User: The target is the IrrE N-terminal-like domain-containing protein from Bacteroidota, and the binder is a 63-residue minibinder.

Target sequence: MAPVKLRYGFKAEAERISTKLREEVGVHPCAKLCAFALAKHLNLTVYKATEFLTDETSLSLLEGTNGYKNEWSALTMLNKDDKRIIIYNPFNSEVRQQSDLMHEIAHVICKHELSNETLTFKVPFGMREYNPIQEEEAKCLGSSLQLSKPSLYWARKRNLTHEQISQVFNASVEMVRYRMAMTGIYKKK
Starting binder, the first baseline: MIRLVFRGRRNSIALFLRVLRRDPVSVLRRLGIDADPSDVRIYVERGSSGRDYLYVEVRRVLR

Here is the predicted structure of the unmutated complex.
Amino acid sequence: MAPVKLRYGFKAEAERISTKLREEVGVHPCAKLCAFALAKHLNLTVYKATEFLTDETSLSLLEGTNGYKNEWSALTMLNKDDKRIIIYNPFNSEVRQQSDLMHEIAHVICKHELSNETLTFKVPFGMREYNPIQEEEAKCLGSSLQLSKPSLYWARKRNLTHEQISQVFNASVEMVRYRMAMTGIYKKK
Amino acid sequence: MIRLVFRGRRNSIALFLRVLRRDPVSVLRRLGIDADPSDVRIYVERGSSGRDYLYVEVRRVLR
Repeated sequence: MAPVKLRYGFKAEAERISTKLREEVGVHPCAKLCAFALAKHLNLTVYKATEFLTDETSLSLLEGTNGYKNEWSALTMLNKDDKRIIIYNPFNSEVRQQSDLMHEIAHVICKHELSNETLTFKVPFGMREYNPIQEEEAKCLGSSLQLSKPSLYWARKRNLTHEQISQVFNASVEMVRYRMAMTGIYKKK
Repeated sequence: MIRLVFRGRRNSIALFLRVLRRDPVSVLRRLGIDADPSDVRIYVERGSSGRDYLYVEVRRVLR
């Protein structure tokens, strides 16, 4: 299977989008951008999973208690008037909630489709023709929304560790490493 | 006809599906859709990236 590559210039476009959205929300280019604030700015409806899942078994699954393992992340829904809704797990860590929301918001910004309705051919039962570029685009843009280049330069100038950057921007250490590799903006020696 | 598409990880979709099948009217009402249970069709398609797609089709909306 061939590696999935972003189109040329997409990374630069994602940075421009991140910068523009920070400006529109009223957030400094170097500052943390809260995914909930961004969703509100984009008129996205965000629901807690607990608004739909109220029985004891469902709550235990969301919490990962009573012998259940919490594997719930966010869901995205497209309704008939092309509105998008995000349903997130309020029991997940704040960091996980941010990354889950940013990923789904990225799909909305990129106008990624949620169905096979645009296919010219039927796909076999149980299979879905999937555009892997869309997931890579969402990963790239979502990460740029969480950790912008200005944020990374700011952190480098202050000699912050990966853990300190993670705490400042409410992003996982894995996300910090990913962004540094993607941008080439590494800690000073 | 209204068609809703939910995308998420397999376990998230499986849990939402279970609740949706038990009480589709309640879930749909929370989303602003009034429908008779007999007009609701629910099915899942498996995706290649560990994400599944849950379809809710509502043939006739009451309100």

All structures and binding changes discussed here are computed predictions; none has been measured. The first mutant carries three replacements: L15→R and L31→R on the binder's two helices, and Y53→I on its third strand. What do the old side chains touch, and what is predicted?

Reply: L15 packs against the target's L53, S58, L61 and W72. L31 rests on the target's Y47 and F52, and Y53 on its L114 and R128. The predicted effect is strongly negative, and the baseline stays as it is. The model finds no reliable placement for this mutant, so there are no new contacts to read. A likely reason is that two arginines put charge where the target offers mostly greasy surface, though the three replacements can't be separated.

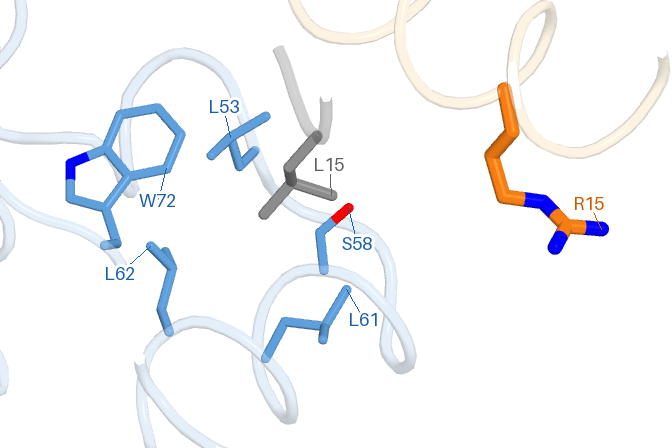
Close-up of L15→R laid onto the earlier design's pose, with the old side chain in gray, the new one in orange and target residues L53, S58, L61, L62 and W72 in blue. The close-ups each come from a single predicted structure, whose polar contacts are dashed; the text counts only contacts that most of the models share.

User: Next is R7→Y alone, on the binder's first strand. R7 is charged and tyrosine isn't. What would be given up?

Reply: R7 forms a salt bridge with the target's E104, hydrogen-bonds to H107, and packs on H107 and L114. Its backbone also pairs with T76. For Y7 the predicted effect is positive, so it joins the baseline. The backbone pairing survives, while the new side chain packs on the target's H107, H112 and E113 and hydrogen-bonds to Q134. Probably the broad aromatic ring suits this histidine-lined patch well enough to outweigh the lost salt bridge.

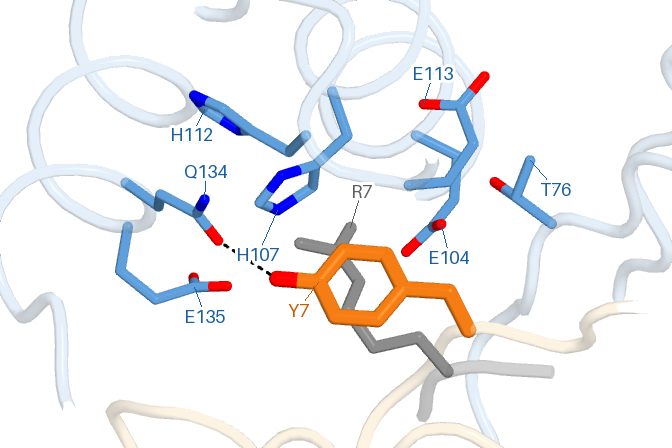
Close-up of R7→Y, with target residues T76, E104, H107, H112, E113, Q134 and E135.

User: On that new baseline, take V5→I on the first strand together with V19→N on helix 1. What do the two valines do?

Reply: V5 pairs through its backbone with the target's L78, and V19 packs on L53. Together, the replacements have a predicted effect that is negative, so neither is kept. Locally that is surprising: I5 keeps its pairing and adds packing on L114 and S115, while N19 still touches L53 and gains a hydrogen bond to S58. Elsewhere, however, Y7 loses its hydrogen bond to Q134, and Y53 loses one to the backbone of H112. The contacts don't show which replacement is to blame.

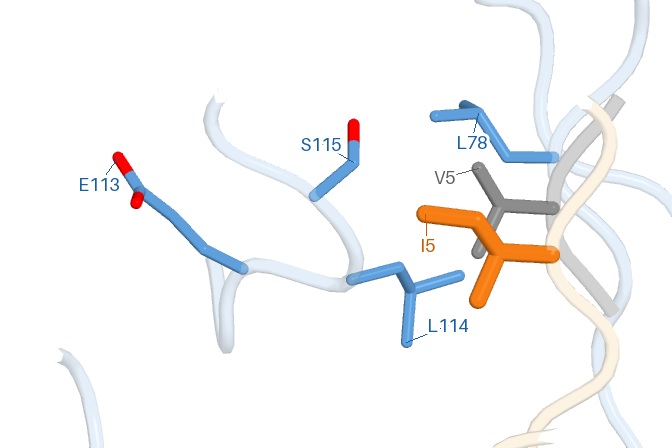
Close-up of V5→I, with target residues L78, E113, L114 and S115.

User: What about S48→P, a single replacement in a binder loop?

Reply: S48 packs on the target's Y130 and N131, and its side chain hydrogen-bonds to the backbone of N131. Proline here is predicted to have a negative effect, and the baseline keeps its serine. The binder shifts, P48 packs on R128 instead, and Y7 loses both its packing on H107 and its hydrogen bond to Q134. One plausible factor is that proline lacks the hydroxyl serine uses to hold N131.

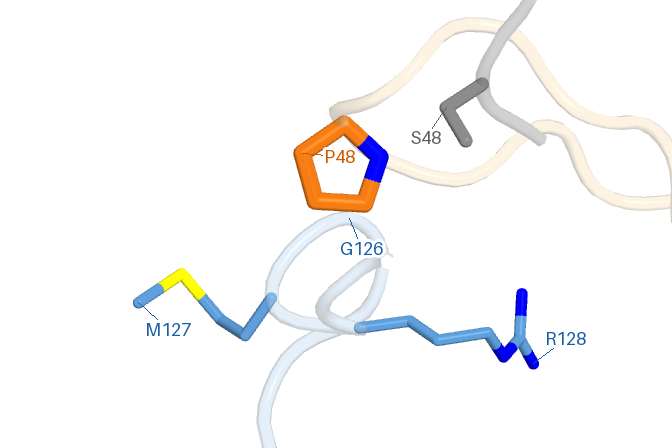
Close-up of S48→P, with the old binder laid onto the new pose and target residues G126, M127 and R128.

User: Now a pair: S12→V on helix 1 and R30→N on helix 2. How are the old residues engaged?

Reply: S12 hydrogen-bonds through its backbone to the target's W72 and through its side chain to the backbone of S73, and it also packs on W72. R30 packs on Y47 and F52 and forms a salt bridge with E51. The predicted effect is strongly negative; the baseline is unchanged. With no trustworthy pose, new contacts can't be described. Valine's side chain can't hydrogen-bond and asparagine carries no charge for E51, so either loss could matter.

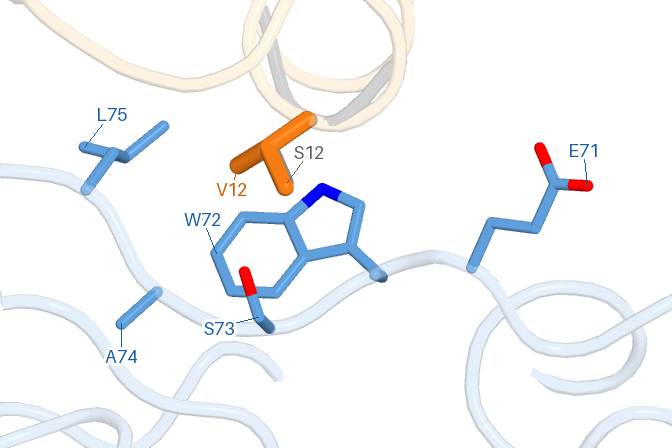
Close-up of S12→V laid onto the earlier design's pose, with target residues E71, W72, S73, A74 and L75.

User: R9→E reverses a charge in the loop after the first strand. Does R9 do much at the interface?

Reply: Very little: it only grazes the target's S73. Even so, the predicted effect is negative, and R9 remains in the baseline. E9 makes slight contact with E71, S73 and L75, the binder shifts, and Y7 loses its packing on E113 and its hydrogen bond to Q134. Repulsion between E9 and the target's like-charged E71 may contribute.

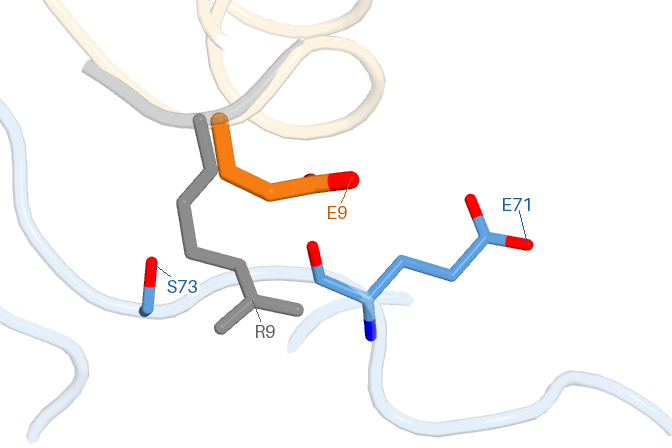
Close-up of R9→E, with target residues E71 and S73.

User: Here V5→I and S48→P return, joined by S12→D. What does the trio do?

Reply: The old contacts are those already described: V5's backbone pairing with L78, S12's bonds to W72 and S73, and S48's hold on Y130 and N131. This time the predicted effect is positive, and all three enter the baseline. I5 now packs on L78 as well as pairing with it. D12 keeps the earlier hydrogen bonds and adds others, to the backbone of A74 and the side chain of S73. P48 packs on Y130 and Q134. The extra hydrogen bonds probably help, but the credit belongs to the trio. S48→P was unfavorable alone, so its effect seems to depend on its company.

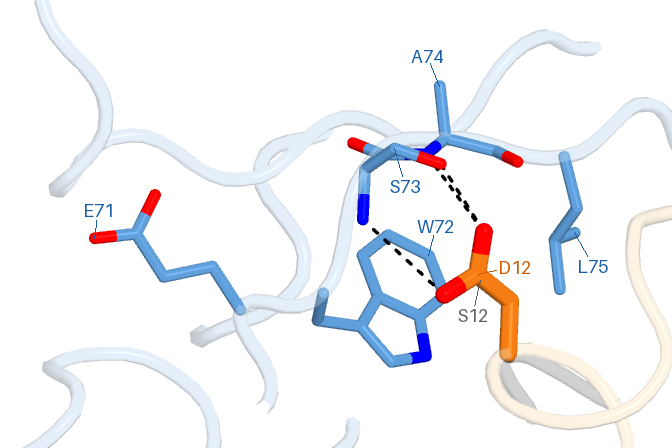
Close-up of S12→D, with target residues E71, W72, S73, A74 and L75.

User: From there, D12→N removes a charge and V27→I enlarges a side chain on helix 2. What changes?

Reply: D12 holds W72, S73 and A74 as just described, while V27 only brushes the target's F52. The predicted effect is again positive, and both replacements are carried forward. N12 reproduces every contact of D12, and I27 now packs properly on F52. The binder's N11, P48 and S49 also gain hydrogen bonds to target backbone. Isoleucine's added bulk against F52 is a likely contributor, but losing the charge at position 12 may matter too.

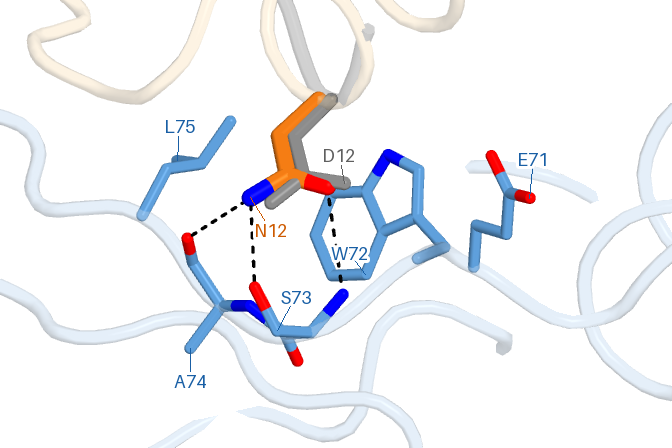
Close-up of D12→N, with target residues E71, W72, S73, A74 and L75.

User: Next, L15→F on helix 1 and S49→N in the loop. Could a bigger greasy side chain serve at position 15?

Reply: L15 packs on the target's L53, S58, L61, L62 and W72. S49 hydrogen-bonds to the backbones of N131 and Q134 and packs on Q134 and E135. For the pair, the predicted effect is strongly negative, so the baseline keeps both old residues. The model doesn't place this mutant dependably. Both new side chains are larger than the old, so crowding is a reasonable guess, at one site or both.

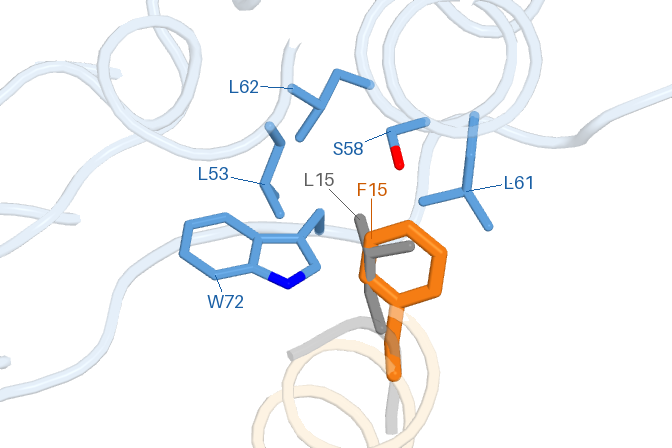
Close-up of L15→F, with target residues L53, S58, L61, L62 and W72.

User: N12→M comes with I33→D, in the loop after helix 2. What do these two hold?

Reply: N12 has its hydrogen bonds to W72, S73 and A74, plus packing on W72; I33 packs on the target's K80. Predicted binding suffers badly: the effect is strongly negative, and neither replacement is adopted. M12 keeps only the packing on W72, D33 barely meets K80, and the shifted binder loses Y7's packing on H107. Methionine's side chain can't replace asparagine's hydrogen bonds, a likely part of the cost, though I33→D clouds the reading.

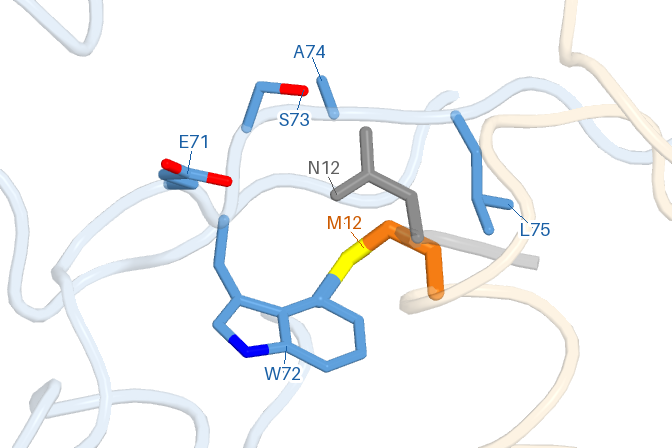
Close-up of N12→M, with target residues E71, W72, S73, A74 and L75.

User: Then N12→F by itself. Might an aromatic ring pair well with W72?

Reply: The same N12 contacts are at stake, and nothing else is altered. The predicted effect is strongly negative, and N12 stays. F12 does pack on W72, but every hydrogen bond at this position is gone. The binder shifts, and Y7 loses H107 and H112. Aromatic contact apparently doesn't make up for the missing polar group.

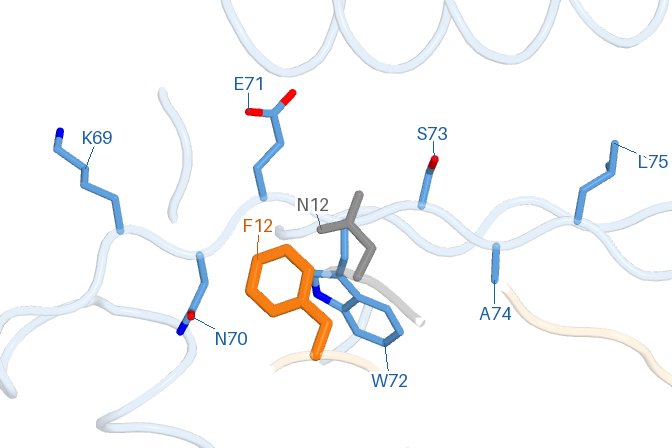
Close-up of N12→F, with target residues K69, N70, E71, W72, S73, A74 and L75.

User: And N12→A, which is small instead of bulky?

Reply: It tests the same hydrogen bonds without adding bulk. Here too the predicted effect is strongly negative, leaving the baseline alone. A12 still packs on W72 but makes none of N12's hydrogen bonds. Y7 picks up a hydrogen bond to E104 yet loses its packing on H107 and H112. Since a small side chain fares badly as well, lost polarity explains the result better than crowding.

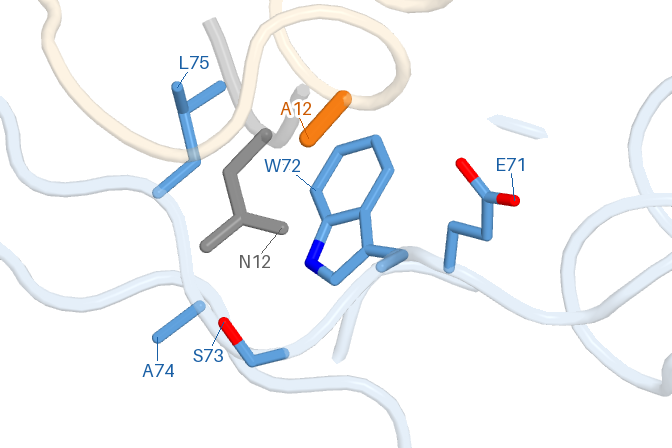
Close-up of N12→A, with target residues E71, W72, S73, A74 and L75.

User: Three at once: F6→V and Y7→L on the first strand, and L31→E on helix 2. What do they replace?

Reply: F6 packs on the target's M77. Y7 packs on H107, H112 and E113, bonds to Q134 and pairs with T76 through its backbone. L31 packs on F52 and M77. The trio's predicted effect is strongly negative, and none of it is kept. V6 reaches L75 and M77, but L7 retains only T76, and E31 touches M77 and no longer F52. Leucine has neither tyrosine's ring nor its hydroxyl, which probably hurts; the shares of the other two are unknown.

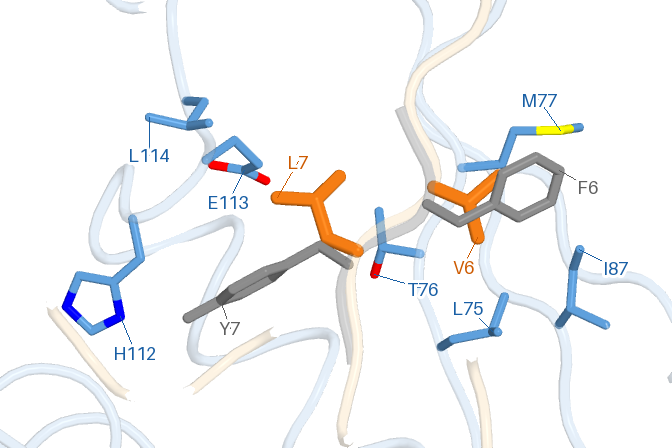
Close-up of Y7→L and F6→V, with target residues L75, T76, M77, I87, H112, E113 and L114.

User: N12→A again, now with R18→Y on helix 1. What does R18 contribute?

Reply: R18 forms a salt bridge with the target's D55 and a hydrogen bond to S58. The predicted effect is strongly negative, and the baseline stands. A12 again keeps only W72, and Y18 hardly meets D55 or S58. Tyrosine can't supply the positive charge facing D55, but N12→A is costly on its own, so R18→Y can't be judged separately.

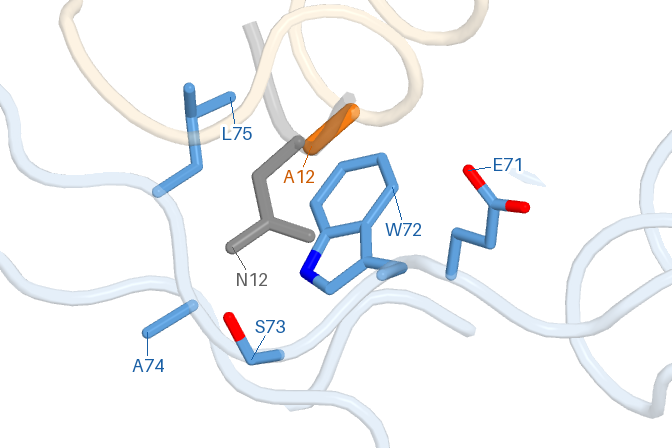
Close-up of N12→A in the mutant that also carries R18→Y, with target residues E71, W72, S73, A74 and L75.

User: How about F6→L with I27→T?

Reply: F6 packs on M77, and I27 on F52. Once more the predicted effect is strongly negative, and both old residues remain. L6 touches L75 and M77, so its local contacts look sound. T27 barely reaches F52, and the shifted binder loses Y7's packing on H107 and H112. Threonine is smaller and more polar than isoleucine, a poorer match for F52, but the blame can't be divided with certainty.

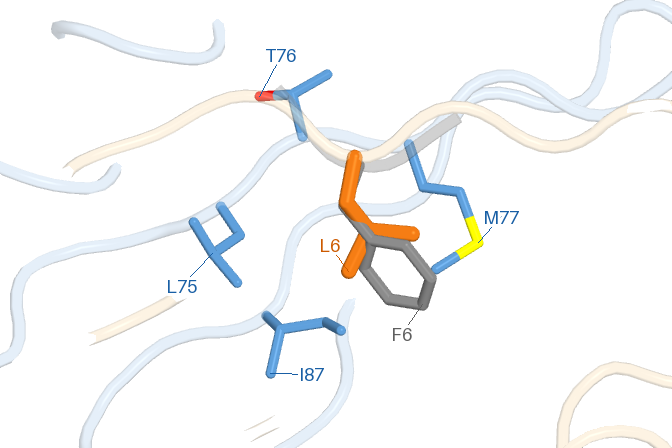
Close-up of F6→L, with target residues L75, T76, M77 and I87.

User: Y53→F removes just a hydroxyl. Is it needed?

Reply: Y53 hydrogen-bonds to the backbone of H112 and packs on E113 and N116. The predicted effect is neutral, and the baseline keeps its tyrosine. F53 still packs on E113 but loses the hydrogen bond. The hydroxyl seems dispensable here, perhaps because the ring remains.

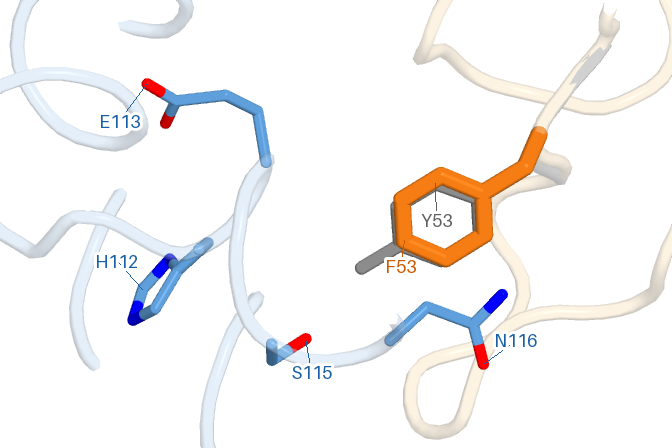
Close-up of Y53→F, with target residues H112, E113, S115 and N116.

User: Which binder is best overall?

Reply: It is the baseline set by the D12→N and V27→I mutant. Relative to the start it carries V5→I, R7→Y, S12→N, V27→I and S48→P, and their combined predicted effect is strongly positive.

Best binder: MIRLIFYGRRNNIALFLRVLRRDPVSILRRLGIDADPSDVRIYVERGPSGRDYLYVEVRRVLR

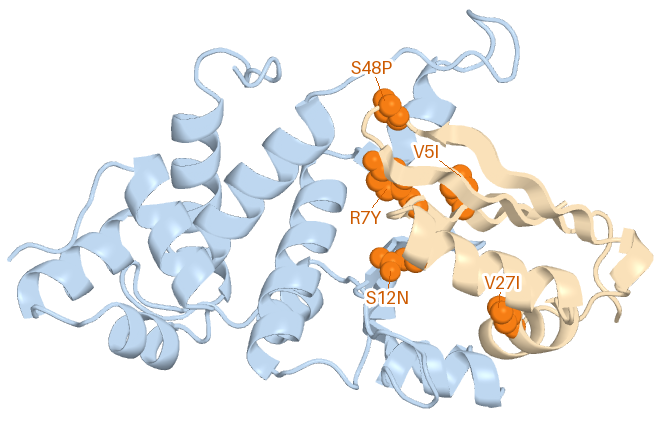
The whole final complex, with the target in pale blue, the binder in pale orange and the side chains that differ from the start as orange spheres.

User: So what does this target want from a binder?

Reply: The predictions favor a first strand that pairs with the target's T76 and L78, with an aromatic side chain at position 7 that can pack near H107 and H112 and hydrogen-bond to Q134. The clearest lesson is at position 12: a compact polar side chain that hydrogen-bonds around S73 and A74. Alanine and phenylalanine each fail there alone, so packing on W72 isn't enough.

Position 15 appears to want leucine among L53, L61, L62 and W72; arginine and phenylalanine both fared badly, though always in company. Position 27 seems to favor a greasy side chain large enough to pack on F52, again judged only from combined replacements. Proline at 48 is favored only in the right context. At 53 an aromatic ring is enough, with or without its hydroxyl.

What to avoid, on these predictions, is losing the polar group at 12 or adding negative charge at position 9, near E71. Charge at 15 or 31, against greasy target surface, also looks risky, though neither position was tested alone.